# An antibody Fv against a DUF1877 family protein

One tyrosine, on a helix of this DUF1877 family protein from Lysobacter, meets both chains of the starting antibody, which pack against it and hydrogen-bond to it.

Target sequence: MDIAGNDAFADFDWSPRVLYWSLYAMNEADLAAVVEQAFGGAELLNADYPDGTPPHRVYSEIAMHQRDTVKKIATELSRLPIASMTKTRAWVRAAHPDRELPDDFPAYIRRHASALVKFYAAASESDQVVITWWD

Starting Fv: VH: EVQLVQSGAEVKKPGESLKISCKGSGYSFTYFHIGWVRQMPGKGLEWMGIINSRNSKTRYSPSFQGQVTISADKSISTAYLQWSSLKASDTAMYYCARAMSFFGEFFFDIWGQGTMVTVSS VL: DIQMTQSPSTLSASVGDRVTITCRASQSIGNDLAWYQQRPGKAPKLLIYKASLLQSGVPSRFSGSGSGTEFTLTISSLQPDDFATYYCQHTYGRTRSTTFGQGTKVEIK

The two are predicted to dock like this:
Amino acid sequence: MDIAGNDAFADFDWSPRVLYWSLYAMNEADLAAVVEQAFGGAELLNADYPDGTPPHRVYSEIAMHQRDTVKKIATELSRLPIASMTKTRAWVRAAHPDRELPDDFPAYIRRHASALVKFYAAASESDQVVITWWD
Amino acid sequence: EVQLVQSGAEVKKPGESLKISCKGSGYSFTYFHIGWVRQMPGKGLEWMGIINSRNSKTRYSPSFQGQVTISADKSISTAYLQWSSLKASDTAMYYCARAMSFFGEFFFDIWGQGTMVTVSS
Amino acid sequence: DIQMTQSPSTLSASVGDRVTITCRASQSIGNDLAWYQQRPGKAPKLLIYKASLLQSGVPSRFSGSGSGTEFTLTISSLQPDDFATYYCQHTYGRTRSTTFGQGTKVEIK
Repeated sequence: MDIAGNDAFADFDWSPRVLYWSLYAMNEADLAAVVEQAFGGAELLNADYPDGTPPHRVYSEIAMHQRDTVKKIATELSRLPIASMTKTRAWVRAAHPDRELPDDFPAYIRRHASALVKFYAAASESDQVVITWWD
Repeated sequence: EVQLVQSGAEVKKPGESLKISCKGSGYSFTYFHIGWVRQMPGKGLEWMGIINSRNSKTRYSPSFQGQVTISADKSISTAYLQWSSLKASDTAMYYCARAMSFFGEFFFDIWGQGTMVTVSS
Repeated sequence: DIQMTQSPSTLSASVGDRVTITCRASQSIGNDLAWYQQRPGKAPKLLIYKASLLQSGVPSRFSGSGSGTEFTLTISSLQPDDFATYYCQHTYGRTRSTTFGQGTKVEIK
């Protein structure tokens, strides 16, 4: 899962699912939704997708967030309870039993949550759009 | 206080149009999706479709594609389900439900109280 | 289309009984499965998501298990409020759709 804005590009690997379920496990449904939005732009740029039926995607959705939405997302992301999220390993594992979690789960959460917060904060401060897509 | 409140029961005749509503409150409406679910009298649950309340993009169950229209007005936190020409077979309870959709995954964590639609001559 | 088949369709039980309901998917869905309870005359209520995760506010006597094609919902000790119809739902995002099982009605014996 990738996002880009300004001259910046960030690869979040598999972490969007980890961050999402960590927040949902903490009963933070609104913040989980913000993380989902951060990785799924509001406006499709390639609206004529071929059928992307799992597991065989033809191509990824490319989408955009307008400047006002970027600012709203940045504000909400600044409220991420990162310290508490580091304590959700068992729940996230149960949500994704087919995927190995990193050995240092707290560090993984801190790294990716902080990177997401910083990316959107920078885009917001620079009054930019954000482009999102999946590989 | 998270709630979905649906419009009241409807009694209609075949051929009439109808638009029922689902208003969200107590949460950030544009952060979630709204799904619609039909339950015919004495029957199970049938997913009809889902709308992204932020961008109004819709996805319909194959069984309902072209049969109904799902829409939303985010300025008043409201989703709609609409028929252009009702049939007697549209008699059912219709639920709206809040969903998170991430990578196409969605489940319904908050449900409206339902709107009974009765279509009879 | 992924078909979801529940068994049994109807189950008679007494307060205090251990109840097990099965849901079978027509193809593998990993753990992308949710369970719902619908009491008579009421809207459905989410119980379990991701096959085994308990929704906030749901009593711990409810549990879910399974992966792939076969899933179970267990009520460890049936209570009066648990006489209801239960539905499974696949949430497998790769299909971009969802379907419910046909339901399992739990009745007073």

That tyrosine is Tyr24. Numbering runs sequentially along each chain rather than following an antibody scheme. Antibody residues are marked heavy-chain or light-chain, and all others belong to the target. Structures and binding outcomes alike are computed, with no experiment behind them. Each trial alters the baseline, the best design so far, which stays unchanged unless a substitution is said to carry forward.

## 1. Heavy-chain aspartate 109 to arginine

This CDR-H3 aspartate hydrogen-bonds to Tyr24. With arginine, predicted binding is much weaker, and the antibody cannot be placed reliably. A long cation probably fits poorly where a short acid accepted a hydrogen bond.

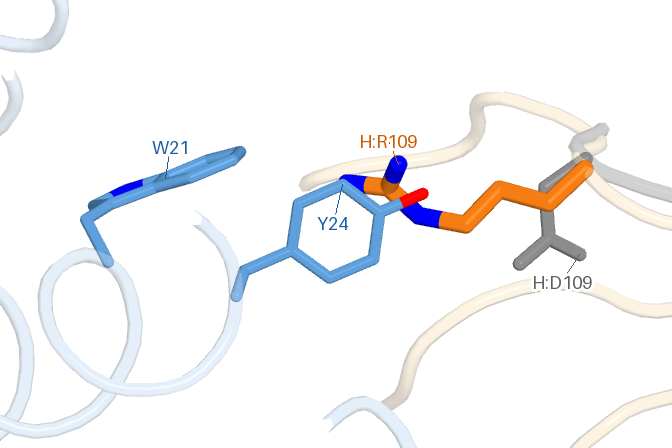
Heavy-chain aspartate 109 (gray) to arginine (orange), overlaid on the earlier pose, with target Trp21 and Tyr24 in blue. These views use one predicted model apiece and draw its polar contacts as dashes; only those that persist from model to model count as bonds in the text.

## 2. Heavy-chain phenylalanine 32 to tyrosine

In CDR-H1, the phenylalanine rests against Ala29, Asp30 and Ala33. The substitution is predicted to be tolerated. Tyrosine hydrogen-bonds to Asp30 and the backbones of Ala29 and Asp30, while heavy-chain Lys57 gains a salt bridge to Glu61. These bonds may only repay the cost of accommodating and desolvating the hydroxyl.

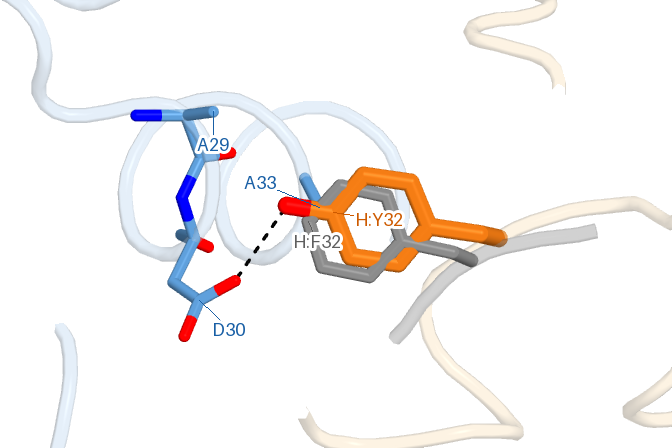
Heavy-chain phenylalanine 32 to tyrosine, with target Ala29, Asp30 and Ala33.

## 3. Heavy-chain serine 101 to arginine

The serine, in CDR-H3, just grazes Glu36. Predicted binding stays about the same. Arginine only brushes Tyr20 and Glu36, forming no salt bridge. Changes elsewhere may cancel, including a bond gained to Asp30 and a salt bridge lost between heavy-chain Glu105 and Arg17.

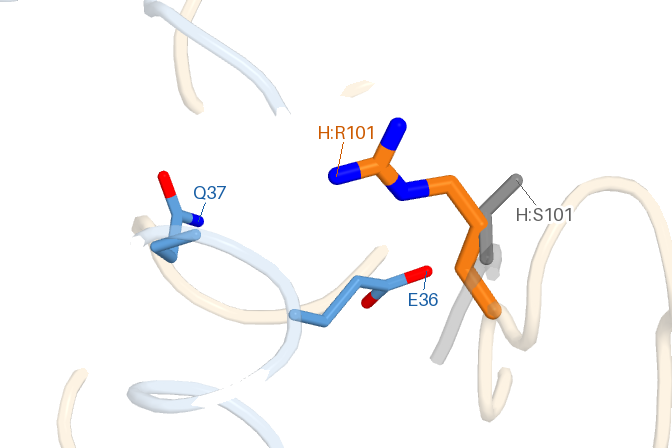
Heavy-chain serine 101 to arginine, with target Glu36 and Gln37.

## 4. Heavy-chain arginine 98 to leucine

At the base of CDR-H3, this arginine makes only glancing contact with Ala29 and Asp30. Leucine is predicted to be severely damaging, and no dependable complex emerges. Such slight contacts do not explain the loss; the arginine may instead support the loop's shape.

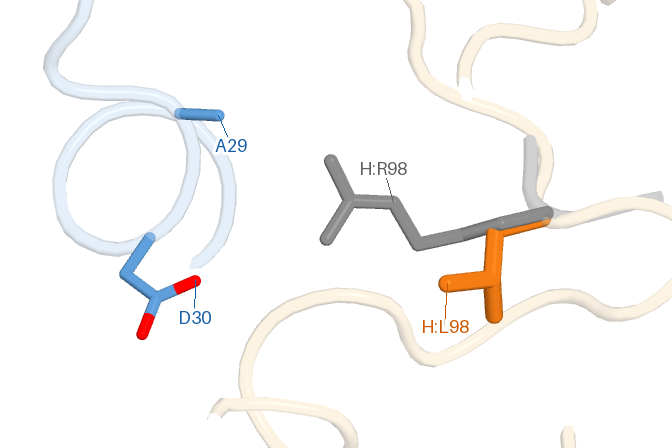
Heavy-chain arginine 98 to leucine, overlaid on the earlier pose, with target Ala29 and Asp30.

## 5. Heavy-chain methionine 100 to lysine

This CDR-H3 methionine lies against Tyr20, Tyr24 and Ala33. Predicted binding is far weaker with lysine, and the docking becomes uncertain. Both side chains are long and flexible, so the likely penalty is burying a charge.

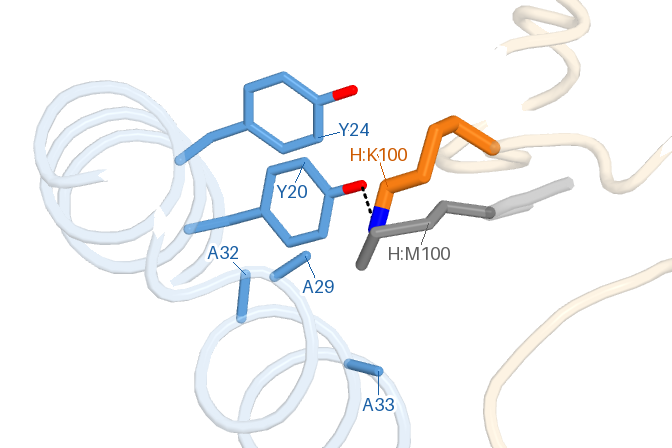
Heavy-chain methionine 100 to lysine, with target Tyr20, Tyr24 and Ala33.

## 6. Heavy-chain asparagine 55 to lysine

From CDR-H2, the asparagine hydrogen-bonds to the Ala42 backbone. The substitution leaves predicted binding essentially unchanged. Lysine leans on Ala42 and forms a salt bridge with Glu61, apparently an even trade for the lost bond.

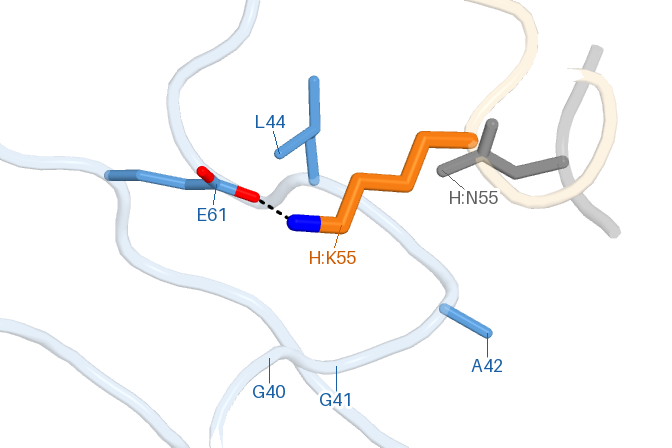
Heavy-chain asparagine 55 to lysine, with target Ala42 and Glu61.

## 7. Light-chain leucine 53 to arginine

This CDR-L2 leucine nestles against Trp91, Ala94 and Ala95. Arginine is predicted to be highly damaging, leaving no convincing binding arrangement. The nonpolar patch probably cannot compensate for stripping water from a large charged group.

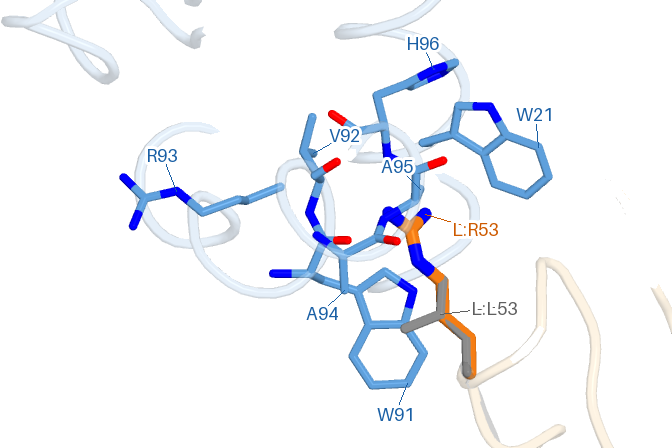
Light-chain leucine 53 to arginine, overlaid on the earlier pose, with target Trp91, Ala94 and Ala95.

## 8. Heavy-chain phenylalanine 102 to tryptophan and light-chain arginine 94 to proline

The CDR-H3 phenylalanine contacts Pro16, Arg17, Tyr20 and Glu36, whereas the CDR-L3 arginine has no lasting target contact. With both substitutions, predicted binding is stronger, and the pair carries forward.

Tryptophan keeps the same partners, and proline has none. The backbones of heavy-chain Ser101 and Phe103 gain hydrogen bonds to Tyr20 and Glu36 respectively, though some packing is lost elsewhere. The larger ring may reseat CDR-H3, or proline may stiffen CDR-L3; the trial cannot separate their contributions.

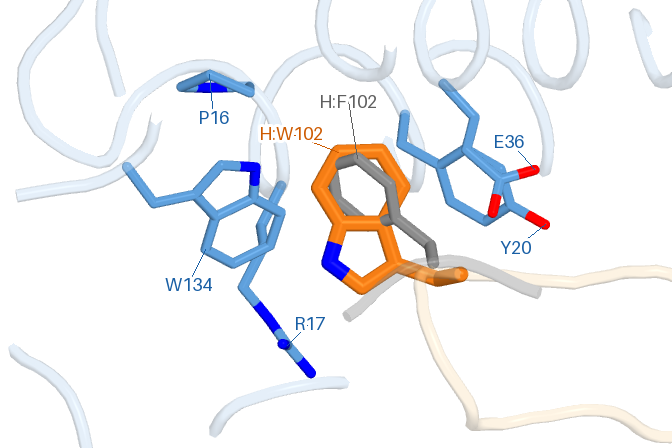
Heavy-chain phenylalanine 102 to tryptophan, with target Pro16, Arg17, Tyr20 and Glu36.

## 9. Light-chain asparagine 31 to aspartate

In CDR-L1, the asparagine hydrogen-bonds to the backbones of Ala94 and Ala95 and touches Pro97. Predicted binding becomes much weaker. Aspartate merely skims Ala95 and Pro97, and light-chain Lys50 loses its packing against Ala95. An amide can donate hydrogen bonds to backbone carbonyls at a helix end, which probably repel a carboxylate.

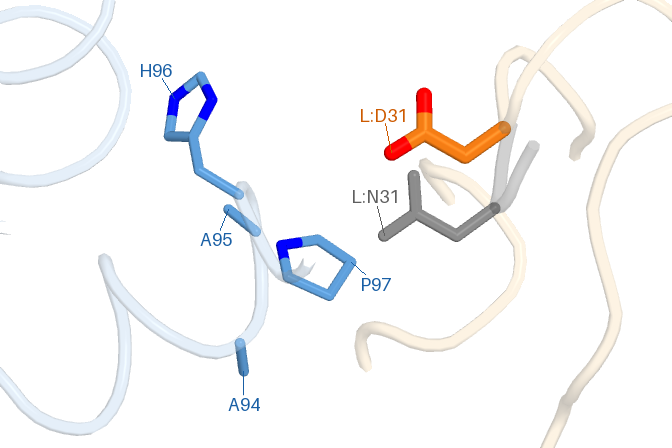
Light-chain asparagine 31 to aspartate, with target Ala94, Ala95 and Pro97.

## 10. Light-chain leucine 53 to tryptophan

The baseline leucine still sits against Trp91, Ala94 and Ala95. This substitution is predicted to be very damaging, and the modelled complex is unreliable. Tryptophan is hydrophobic too, but its fused rings are probably too bulky here.

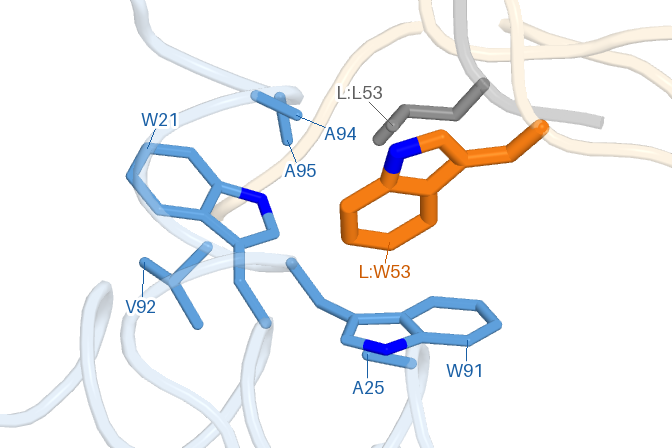
Light-chain leucine 53 to tryptophan, with target Trp21, Trp91, Ala94 and Ala95.

## 11. Light-chain tyrosine 49 to proline

This framework tyrosine packs against Trp21, Tyr24 and Trp91, also hydrogen-bonding to the last. Proline is predicted to be advantageous and carries forward.

It retains Trp21 and Tyr24 but gives up Trp91, while heavy-chain Trp102 gains contact with Val35. The local contacts do not explain the improvement. Perhaps a smaller residue relieves crowding and lets the antibody settle better.

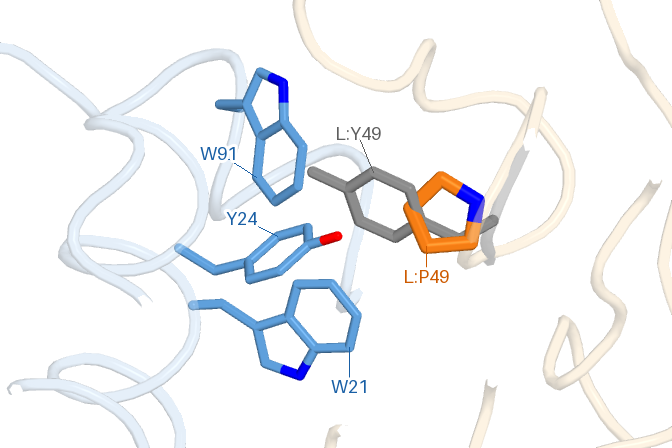
Light-chain tyrosine 49 to proline, with target Trp21, Tyr24 and Trp91.

## 12. Heavy-chain phenylalanine 32 to histidine

The phenylalanine still contacts Ala29, Asp30 and Ala33. Histidine makes predicted binding stronger and is carried forward.

It rests on Ala29 and hydrogen-bonds to Asp30. Heavy-chain Ser28 gains a backbone bond to Asp30 and heavy-chain Asp109 regains its bond to Tyr24, although light-chain Asn31 loses one to Ala95. Since tyrosine also bonded to Asp30 without benefit, the advantage may lie in doing so from a smaller ring.

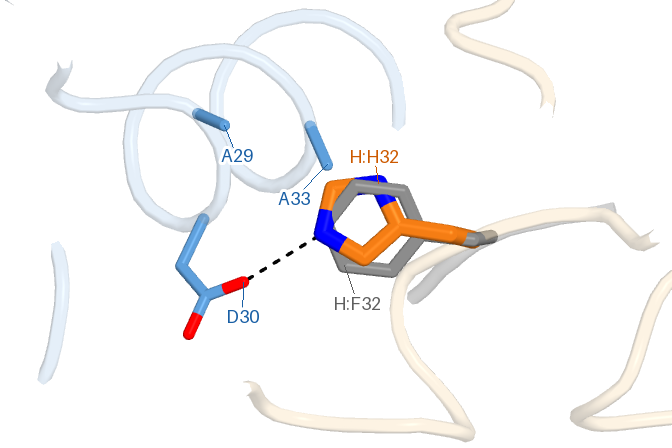
Heavy-chain phenylalanine 32 to histidine, with target Ala29, Asp30 and Ala33.

## 13. Heavy-chain tyrosine 27 to glutamate

This CDR-H1 tyrosine scarcely reaches Asp30. Predicted binding is weaker with glutamate, which finds no steady partner. Despite gains elsewhere, heavy-chain Ser28 loses its backbone bond to Asp30, and light-chain Asn31 its bond to Asp98. The ring may brace the loop, or Asp30 may repel the new charge.

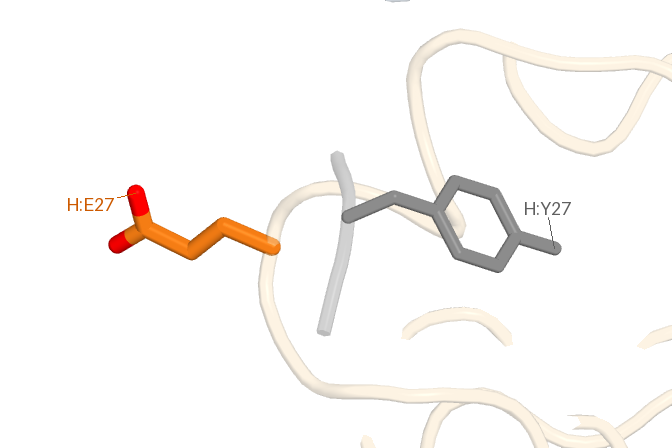
Heavy-chain tyrosine 27 to glutamate, with the earlier antibody overlaid on the new pose and no target residue near enough to draw.

## 14. Heavy-chain arginine 54 to glutamine

In the current baseline, this CDR-H2 arginine only brushes Gln37. Glutamine is predicted to be tolerated. It makes no persistent contact, suggesting that the position now contributes little.

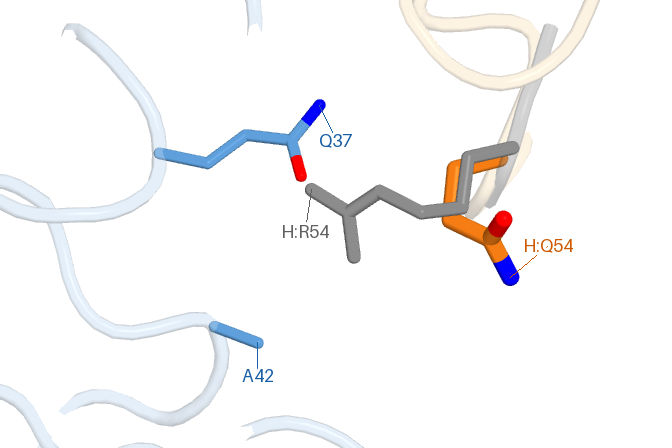
Heavy-chain arginine 54 to glutamine, with target Gln37 and Ala42.

## 15. Heavy-chain methionine 100 to glutamine

The methionine now lies against Tyr20, Tyr24 and Ala29. Predicted binding holds about level. Glutamine keeps those contacts and hydrogen-bonds to Tyr20 and the Ala29 backbone. Set beside lysine, this suggests that the position accepts a neutral polar group whose bonding needs are met.

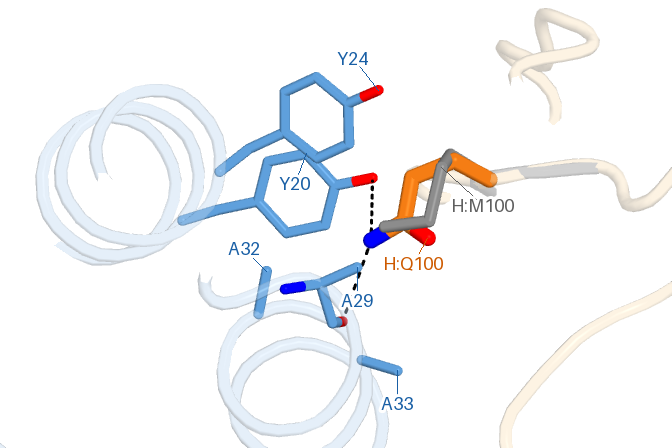
Heavy-chain methionine 100 to glutamine, with target Tyr20, Tyr24 and Ala29.

## 16. Light-chain leucine 53 to phenylalanine

By now the leucine touches Trp21, Ala25, Trp91, Ala94 and Ala95, and shares a backbone hydrogen bond with Ala94. The substitution is predicted to be tolerated, without gain. Phenylalanine loses that bond but reaches Tyr24, which light-chain Pro49 gives up. A single ring seems to fit, although tryptophan was tried with the bulkier light-chain Tyr49 still present.

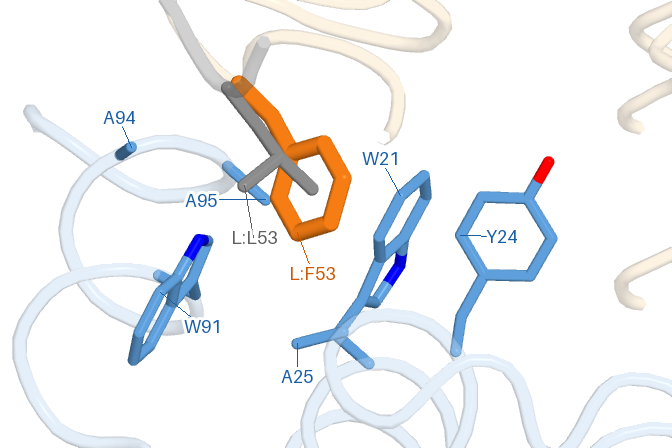
Light-chain leucine 53 to phenylalanine, with target Trp21, Tyr24 and Trp91.

## 17. Light-chain alanine 51 to aspartate

This CDR-L2 alanine contacts Ala95 and Pro97. There is little change in predicted binding. Aspartate keeps only Pro97, and its neighbours lose hydrogen bonds to the Ala94 backbone. A new bond from light-chain Ser67 to Asp98 may compensate.

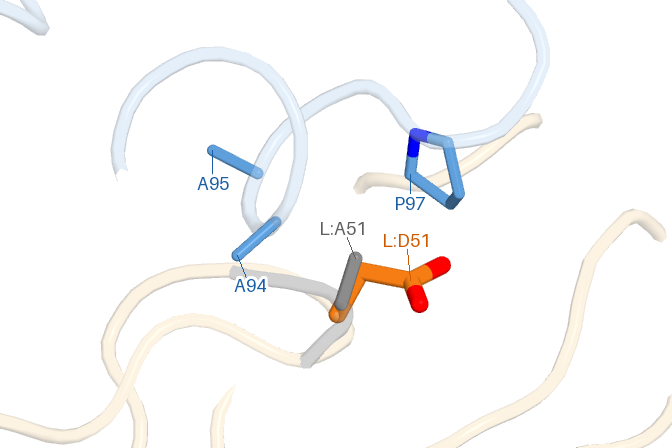
Light-chain alanine 51 to aspartate, with target Ala94, Ala95 and Pro97.

## The resulting design

The best design is the baseline from trial 12, whose predicted binding is much stronger than that of the starting Fv. It carries heavy-chain His32 and Trp102, with light-chain Pro49 and Pro94.

Final Fv: VH: EVQLVQSGAEVKKPGESLKISCKGSGYSFTYHHIGWVRQMPGKGLEWMGIINSRNSKTRYSPSFQGQVTISADKSISTAYLQWSSLKASDTAMYYCARAMSWFGEFFFDIWGQGTMVTVSS VL: DIQMTQSPSTLSASVGDRVTITCRASQSIGNDLAWYQQRPGKAPKLLIPKASLLQSGVPSRFSGSGSGTEFTLTISSLQPDDFATYYCQHTYGPTRSTTFGQGTKVEIK

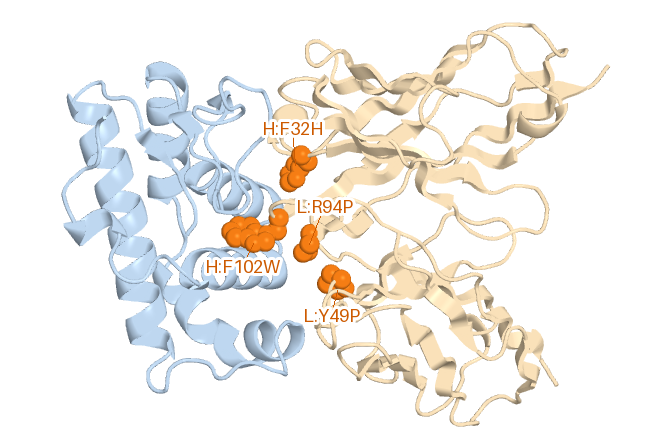
The final complex, with the target pale blue, the antibody pale orange and the substituted side chains as orange spheres.

## What the target wants

The predictions favor covering the target's aromatic helix with both chains. On the heavy chain, that means methionine or glutamine at 100 against Tyr20 and Tyr24, and aspartate at 109 bonding to Tyr24. Heavy-chain Phe103 and Phe107 add packing, though neither was varied. Heavy-chain Trp102 fits between Tyr20 and Glu36, but its predicted benefit is seen only together with light-chain Pro94. On the light chain, compact proline at 49 and leucine or phenylalanine at 53 suit the surface around Trp21.

At the edges, the predictions favor small hydrogen-bond donors: heavy-chain His32 facing Asp30, and light-chain Asn31 facing the stretch from Ala94 to Asp98. Heavy-chain positions 54, 55 and 101 appear more forgiving.

They disfavor positive charge at heavy-chain 100 and 109, arginine or tryptophan at light-chain 53, and an acid at light-chain 31. They also favor keeping heavy-chain Tyr27 and Arg98, which hardly meet the target but may hold the binding loops in shape.